# Mutating a minibinder against a hemerythrin-like protein

The target is a hemerythrin-like domain-containing protein from Magnetococcus, possibly one domain of it: MNLTMVELGVPFMDAQHQAFVDRLTELADKPEAELLAAFPTLVSELESHFAQEEELMASCGFGAIGEHTGEHKRLLSECAMLSRFAKRGGAPAIIRFMQSELPRWFHTHLETMDAALAVHAQR

The starting binder has 88 residues: MSVREELLEFLRKVFKVRRKVLKLLSSSGSGSRKAERLLRIVKYAIAVARSARSDKDVDPERTVEVLRRMMKNIRRWLSELEESERRD

This is the structural model for those sequences.
Amino acid sequence: MNLTMVELGVPFMDAQHQAFVDRLTELADKPEAELLAAFPTLVSELESHFAQEEELMASCGFGAIGEHTGEHKRLLSECAMLSRFAKRGGAPAIIRFMQSELPRWFHTHLETMDAALAVHAQR
Amino acid sequence: MSVREELLEFLRKVFKVRRKVLKLLSSSGSGSRKAERLLRIVKYAIAVARSARSDKDVDPERTVEVLRRMMKNIRRWLSELEESERRD
């Protein structure tokens, strides 16, 4: 796993982004059963993180809040769909998501949307 | 070049990219998740640039630097999508 941490200068974002990267890095070499067991907690962490970013956007009057929030909603909707399929043979899709799609999504989101939010939040 | 002029130049460039992404979406049908996400990132960049032009509390110089980095990524992703379409 080659996820690169980007520090944005907003303490809670940097701390939570680093914790998330560390978590994905730790999980990269774990058995699939451990990945599956970790998936609900990972989703809960994303929900909490996104809620805090959305609160920040609202408090600072961020002009692209709709677009940013939309990306959060799309990712969480995918997580919810995967969670519904976990007991019905959906484990391979969850594994691929956690090992490939989510790290890539997160890196792109950090470098684009979170970077712009961080600049706006810091005066 | 002033920060206002840089924001306008960014908007001109990103609108050109938006047209290219829309053309790719119309030619490839409904199956291009990567093109759809790129369009959303492009729309986000437009919203940020417009906000920076009008909001005096935004640091416009730092915003322009973020927008430049976004444009480099957007152009790279667009080039990858255009290459994929040529193979098809």

The binder meets a largely helical site, mainly through its second and third helices. Helix 2 faces the target's Phe62, Ala64, Glu67, His68 and Glu71, while helix 3 lies along the target's Thr112, Ala115, Ala116 and Val119. All structures and binding effects described here are computed predictions; none has been measured.

Each step mutates the working design, the best so far, and is compared with it.

## Step 1: tyrosine 44 to histidine

Changing tyrosine 44 to histidine gives a far better predicted binder. From helix 2, tyrosine touches the target's Phe62, Ala64, Glu67, His68, Met113 and Ala116, hydrogen bonding to His68 and the Met113 backbone. Histidine keeps only Ala64, Glu67 and Met113, while the binder's Met70 reaches target Ala116. These contacts do not explain the gain, though the smaller ring may fit more comfortably. His44 joins the working design.

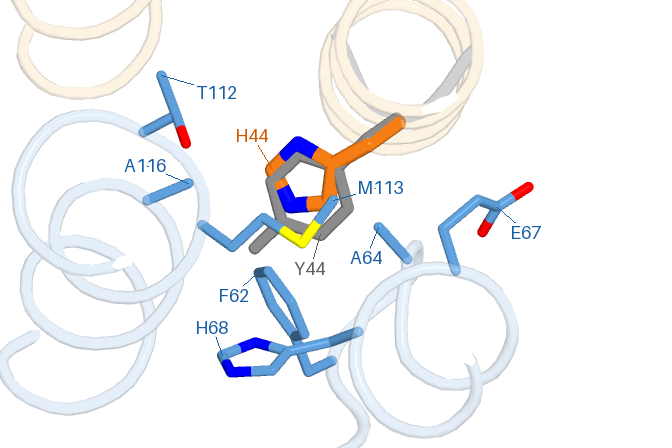
Tyrosine 44 to histidine near target Ala64, Glu67, His68 and Met113, with the old side chain gray, the new one orange and target residues blue. These views use one predicted model apiece and draw its polar contacts as dashes; the text counts only contacts that most of the models share.

## Step 2: serine 51 to glutamine

With serine 51 changed to glutamine, the design comes out ahead in the prediction. Serine, on helix 2, only grazes the target's Gly63. The longer glutamine hydrogen bonds to the backbone of target Gly61 and Gly63, plausibly because glycine leaves its backbone accessible. The binder's His44 also meets target His68. Gln51 is kept.

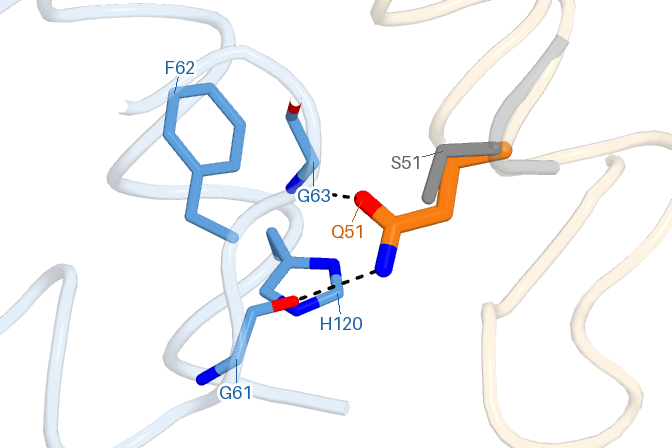
Serine 51 to glutamine, beside target Gly61 and Gly63.

## Step 3: glutamine 51 to leucine

Mutating glutamine 51 to leucine is predicted to be very damaging. Leucine touches the target's Gly63, but its side chain cannot hydrogen bond, and the binder's Val48 loses target Phe62. This loop appears to need a partner that is polar as well as long. Glutamine stays.

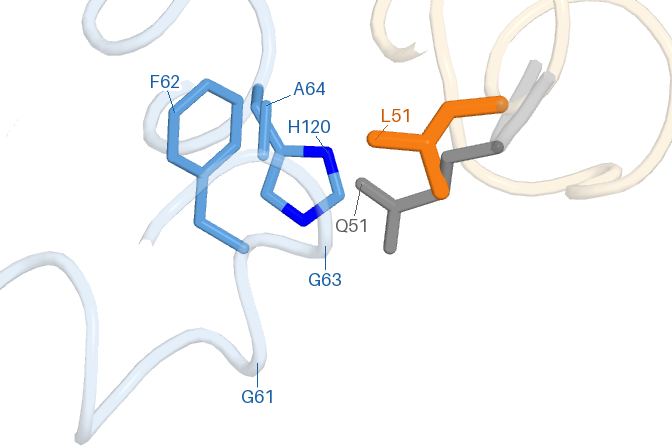
Glutamine 51 to leucine, beside target Gly61 and Gly63.

## Step 4: arginine 40 to glutamate

The charge reversal of arginine 40 to glutamate ranks worse in the prediction. On helix 2, arginine forms a salt bridge with the target's Glu71 but sits near the like-charged Arg74. Glutamate pairs with Arg74 instead, perhaps at the price of repulsion from the acidic residues nearby. Arg40 remains.

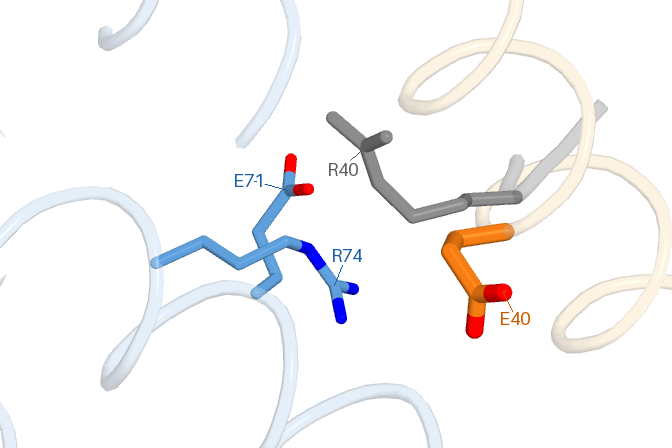
Arginine 40 to glutamate, with target Glu71 and Arg74.

## Step 5: valine 48 to glutamine

Changing valine 48 to glutamine makes a much poorer predicted binder. Both side chains reach from helix 2 to the target's Phe62 and Ala116, and glutamine adds a hydrogen bond to the Ala116 backbone. That bond probably cannot repay the cost of burying an amide on a nonpolar patch. Valine is retained.

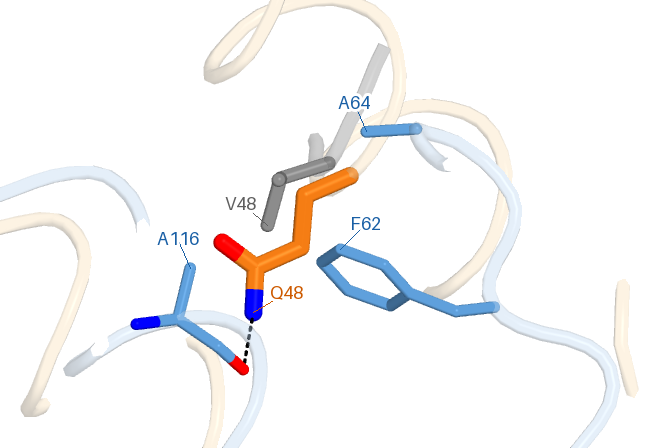
Valine 48 to glutamine, with target Phe62 and Ala116.

## Step 6: valine 66 to proline

The mutation of valine 66 to proline comes out behind in the prediction. Valine rests against the target's Ala115, Ala116 and Val119, whereas proline keeps only Val119. Lacking a backbone amide hydrogen, proline may also distort helix 3. It is rejected.

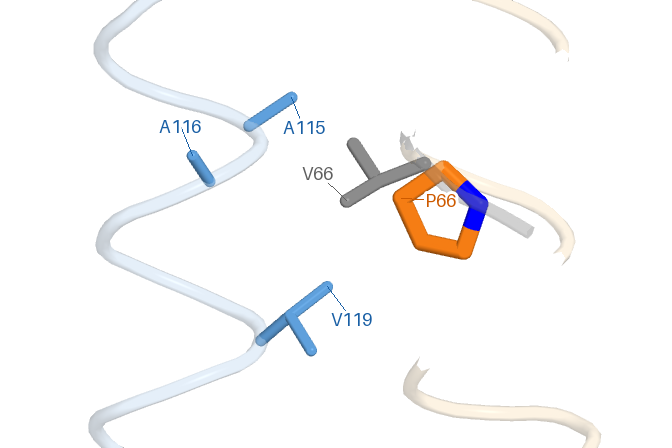
Valine 66 to proline, with target Ala115, Ala116 and Val119.

## Step 7: arginine 37 to isoleucine and valine 66 to tryptophan

Together, arginine 37 to isoleucine and valine 66 to tryptophan rank far worse in the prediction. Arg37, on helix 2, pairs with the target's Glu71, touches Trp105 and Thr108, and hydrogen bonds to the Trp105 backbone. Isoleucine makes no lasting contact. Tryptophan at 66 trades target Val119 for Thr112 and may crowd the helices. Either mutation could be responsible, and neither is kept.

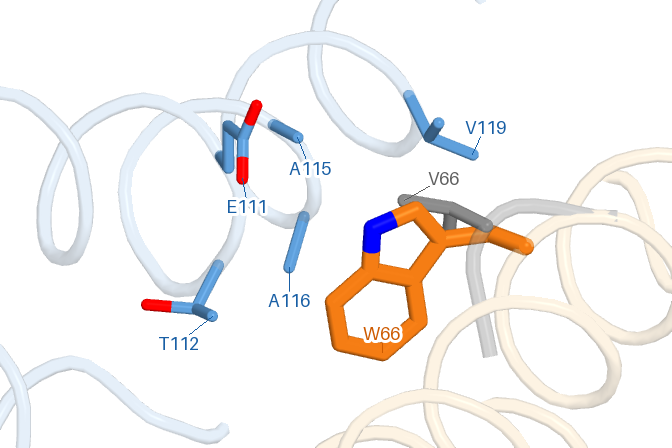
Valine 66 to tryptophan, with target Thr112, Ala115, Ala116 and Val119.

## Step 8: aspartate 59 to tryptophan

Changing aspartate 59 to tryptophan is predicted to be tolerated, with no clear gain. From a binder loop, aspartate brushes the target's Arg123, and tryptophan lies against it. Extra contact at this edge of the site seems to matter little. Asp59 stays.

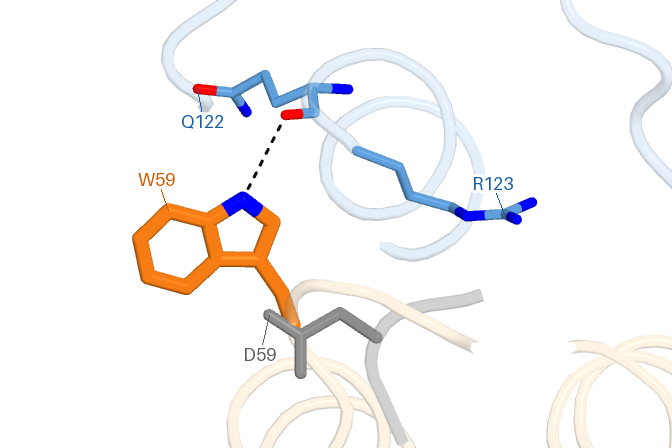
Aspartate 59 to tryptophan, near target Arg123.

## Step 9: arginine 37 to lysine

Mutating arginine 37 to lysine leaves the prediction about level. Lysine keeps the positive charge but only skims the target's Glu71, Trp105 and Thr108. Arginine's salt bridge and hydrogen bond therefore look dispensable, which hints, without proving it, that tryptophan contributed to the loss in step 7. The working design is unchanged.

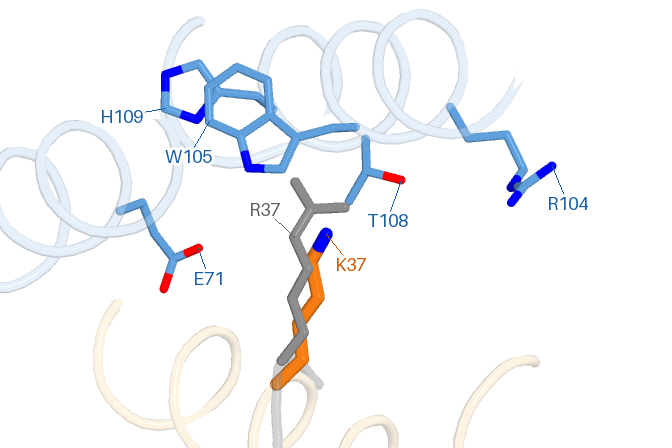
Arginine 37 to lysine, with target Glu71, Trp105 and Thr108.

## Step 10: aspartate 57 to glutamate and valine 58 to alanine

The pair aspartate 57 to glutamate and valine 58 to alanine ranks about the same in the prediction. Both loop positions make only glancing contact with the target's Arg123, before and after, and alanine loses valine's faint touch on target His120. So little contact is at stake that a neutral result is unsurprising. Neither is adopted.

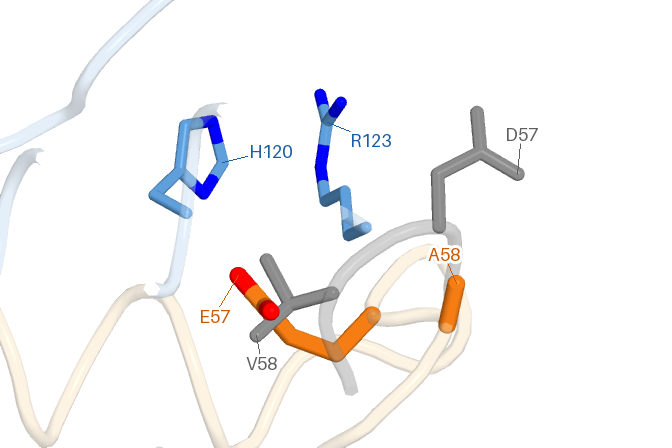
Aspartate 57 to glutamate and valine 58 to alanine, near target His120 and Arg123.

## Step 11: arginine 40 to methionine and alanine 47 to lysine

Combining arginine 40 to methionine with alanine 47 to lysine is predicted to be advantageous. Methionine gives up the salt bridge to the target's Glu71, removes position 40's like-charge contact with Arg74, and settles against Glu67 and Gly70. Further along helix 2, alanine touches only target Ala64, whereas lysine also reaches Gly63 and forms a salt bridge with Glu67. The binder's Lys43 meets that glutamate too, while its Arg37 shifts from target Trp105 to Arg74. The credit cannot be divided here, and both mutations enter the working design.

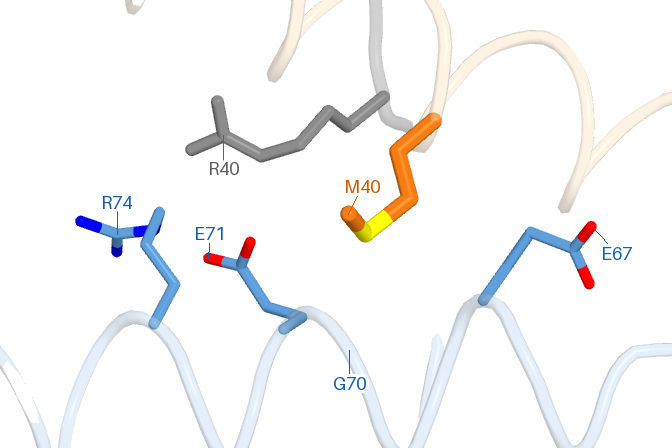
Arginine 40 to methionine, with target Glu67, Gly70, Glu71 and Arg74.

## Step 12: arginine 62 to glycine

With arginine 62 changed to glycine, the design falls far behind in the prediction. This helix 3 arginine lies against the target's Val119 and hydrogen bonds to Gln122. Glycine loses nearly all of that, and the binder's Asp55 and Val58 let go of target Arg123. Lost contact and a more flexible helix may both contribute. Arg62 stays.

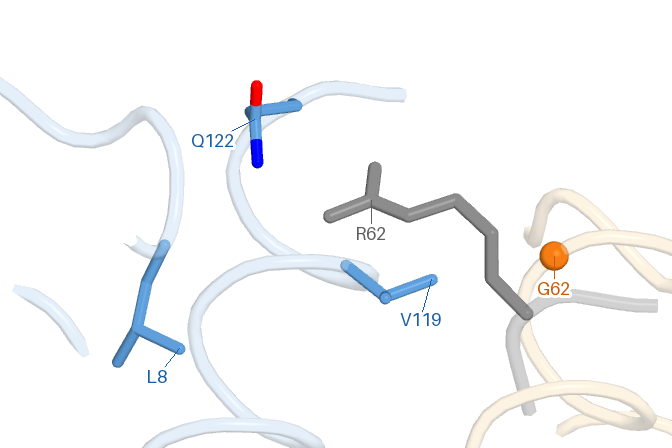
Arginine 62 to glycine, with target Val119 and Gln122.

## Step 13: arginine 69 to serine

Shortening arginine 69 to serine yields a poorer predicted binder. Arginine extends from helix 3 to touch the target's Glu111 and hydrogen bond to its backbone. Serine makes no persistent contact, presumably because it cannot span the gap. Arginine is kept.

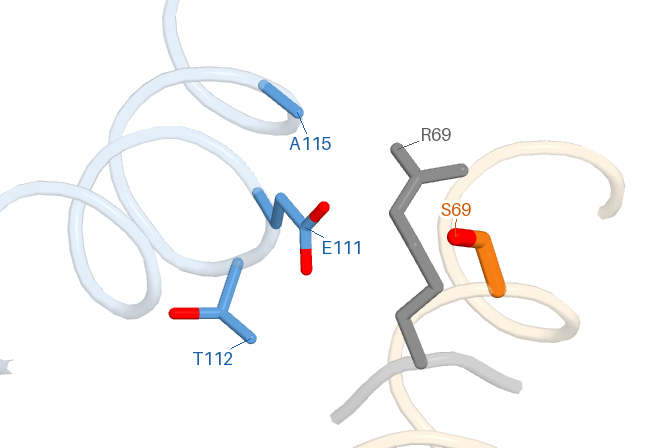
Arginine 69 to serine, near target Glu111.

## Step 14: methionine 40 to leucine and methionine 70 to tryptophan

Changing methionine 40 to leucine along with methionine 70 to tryptophan is predicted to be neutral. Leucine keeps the target's Glu67 and Gly70 and adds Glu71. Tryptophan, on helix 3, keeps target Thr112 and adds Met113. Both positions may accept other hydrophobic residues, although opposing effects could be cancelling. The methionines remain.

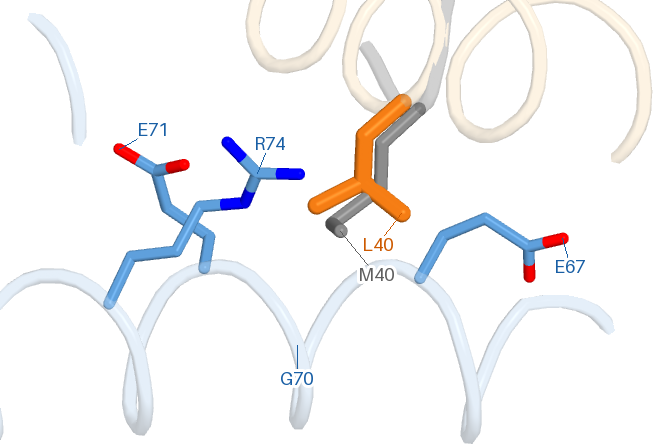
Methionine 40 to leucine, with target Glu67, Gly70 and Glu71.

## Step 15: lysine 47 to glutamine

On its own, lysine 47 to glutamine ranks worse in the prediction. Like the original alanine, glutamine touches only the target's Ala64. Contact with target Gly63 and the salt bridge to Glu67 disappear, and the binder's Lys43 also leaves Glu67. This suggests that the positive charge is useful and contributed in step 11. Lys47 stays.

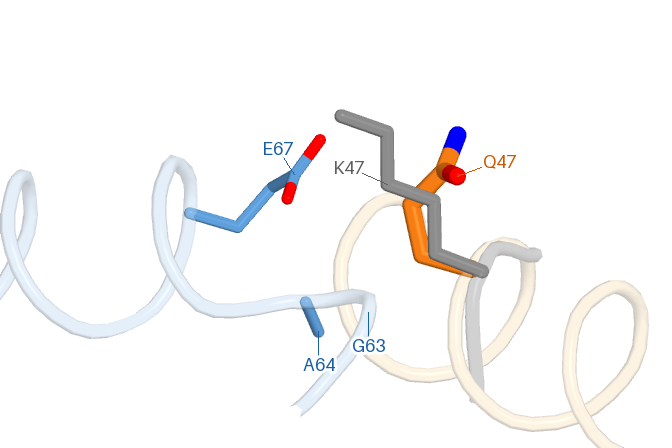
Lysine 47 to glutamine, with target Gly63, Ala64 and Glu67.

## Step 16: histidine 44 to arginine

Mutating histidine 44 to arginine is predicted to be severely damaging. Histidine nestles among the target's Ala64, Glu67, His68 and Met113. With arginine, the binder cannot be placed reliably, so its contacts are unknown. Given the result with tyrosine, this spot may have little room for anything longer than histidine, which is retained.

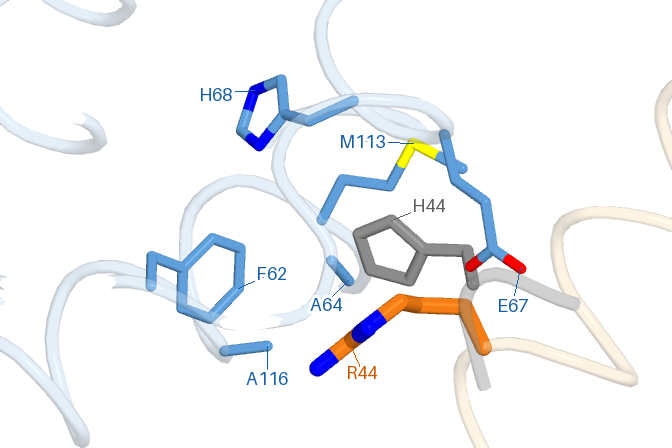
Histidine 44 to arginine, with target Ala64, Glu67, His68 and Met113.

## Step 17: valine 66 to phenylalanine

The change of valine 66 to phenylalanine comes out behind in the prediction. Valine now touches the target's Thr112, Ala115 and Ala116, and the larger ring loses Thr112. Read with the proline and tryptophan variants, this suggests a shallow surface suited to a compact side chain on a regular helix. Val66 remains.

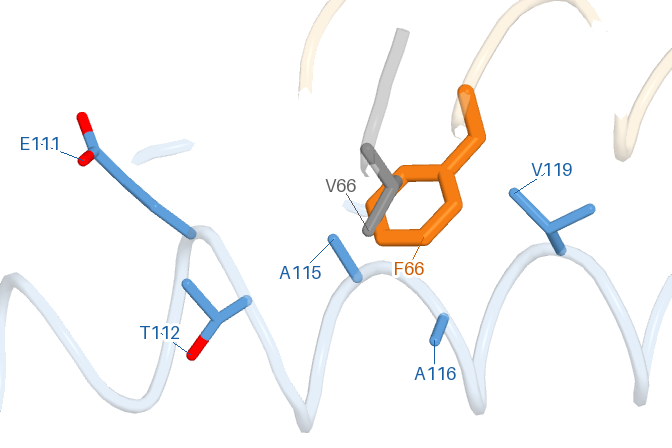
Valine 66 to phenylalanine, with target Thr112, Ala115 and Ala116.

## Step 18: valine 48 to proline

Changing valine 48 to proline gives a far poorer predicted binder. Proline still touches the target's Phe62 and Ala116, but the binder's Val66 loses target Thr112 and Ala116, and its Gln51 loses target His120. A distortion of helix 2 could explain these wider changes. Valine stays.

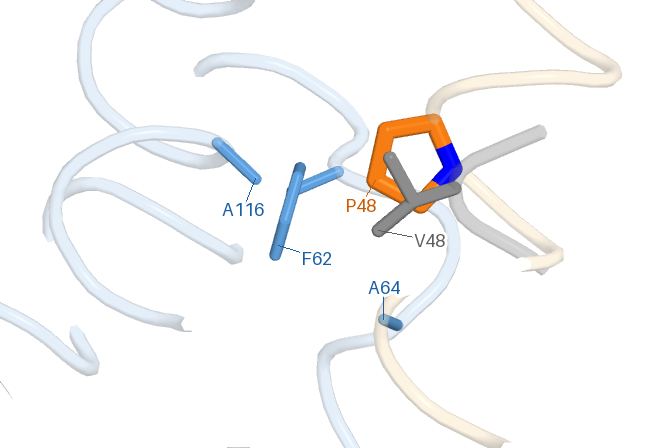
Valine 48 to proline, with target Phe62 and Ala116.

## The resulting design

The best design is the one from step 11, carrying Met40, His44, Lys47 and Gln51. It ranks far better than the start in the prediction, and its interface is modelled with confidence.

Its sequence is: MSVREELLEFLRKVFKVRRKVLKLLSSSGSGSRKAERLLMIVKHAIKVARQARSDKDVDPERTVEVLRRMMKNIRRWLSELEESERRD

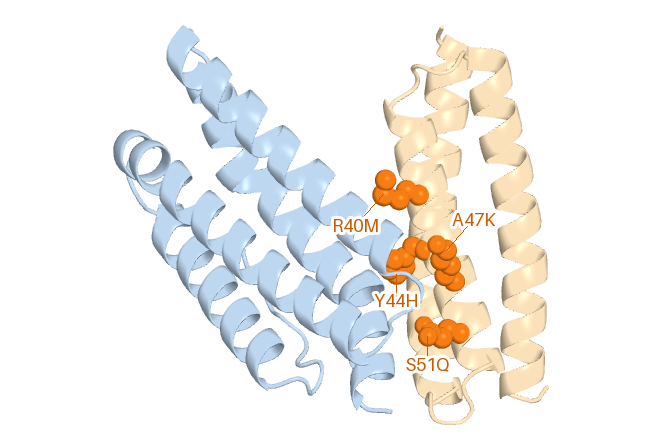
The final complex, with the target pale blue, the binder pale orange and side chains that differ from the start as orange spheres.

## What this target wants from a binder

On the binder's helix 2, the predictions favor compact residues at the center: histidine at 44, against target Ala64, Glu67, His68 and Met113, and valine at 48, against target Phe62 and Ala116. Beside them, they favor glutamine at 51 for the backbone of the target's glycine loop and lysine at 47 for target Glu67. Methionine suits position 40, although it is tested only alongside another mutation.

On helix 3, they favor valine at 66 over the target's Ala115 and Ala116, flanked by long arginines at 62, reaching target Val119 and Gln122, and at 69, reaching target Glu111. Binder positions 57 to 59 appear permissive, and 37 accepts lysine.

The predictions argue against proline at 48 or 66, large side chains at 44 or 66, a polar amide at 48, leucine at 51, an acid at 40 and trimming the arginines at 62 or 69. They appear to reward side chains that match the shape and polarity of their patch, while added contact alone is no reliable guide.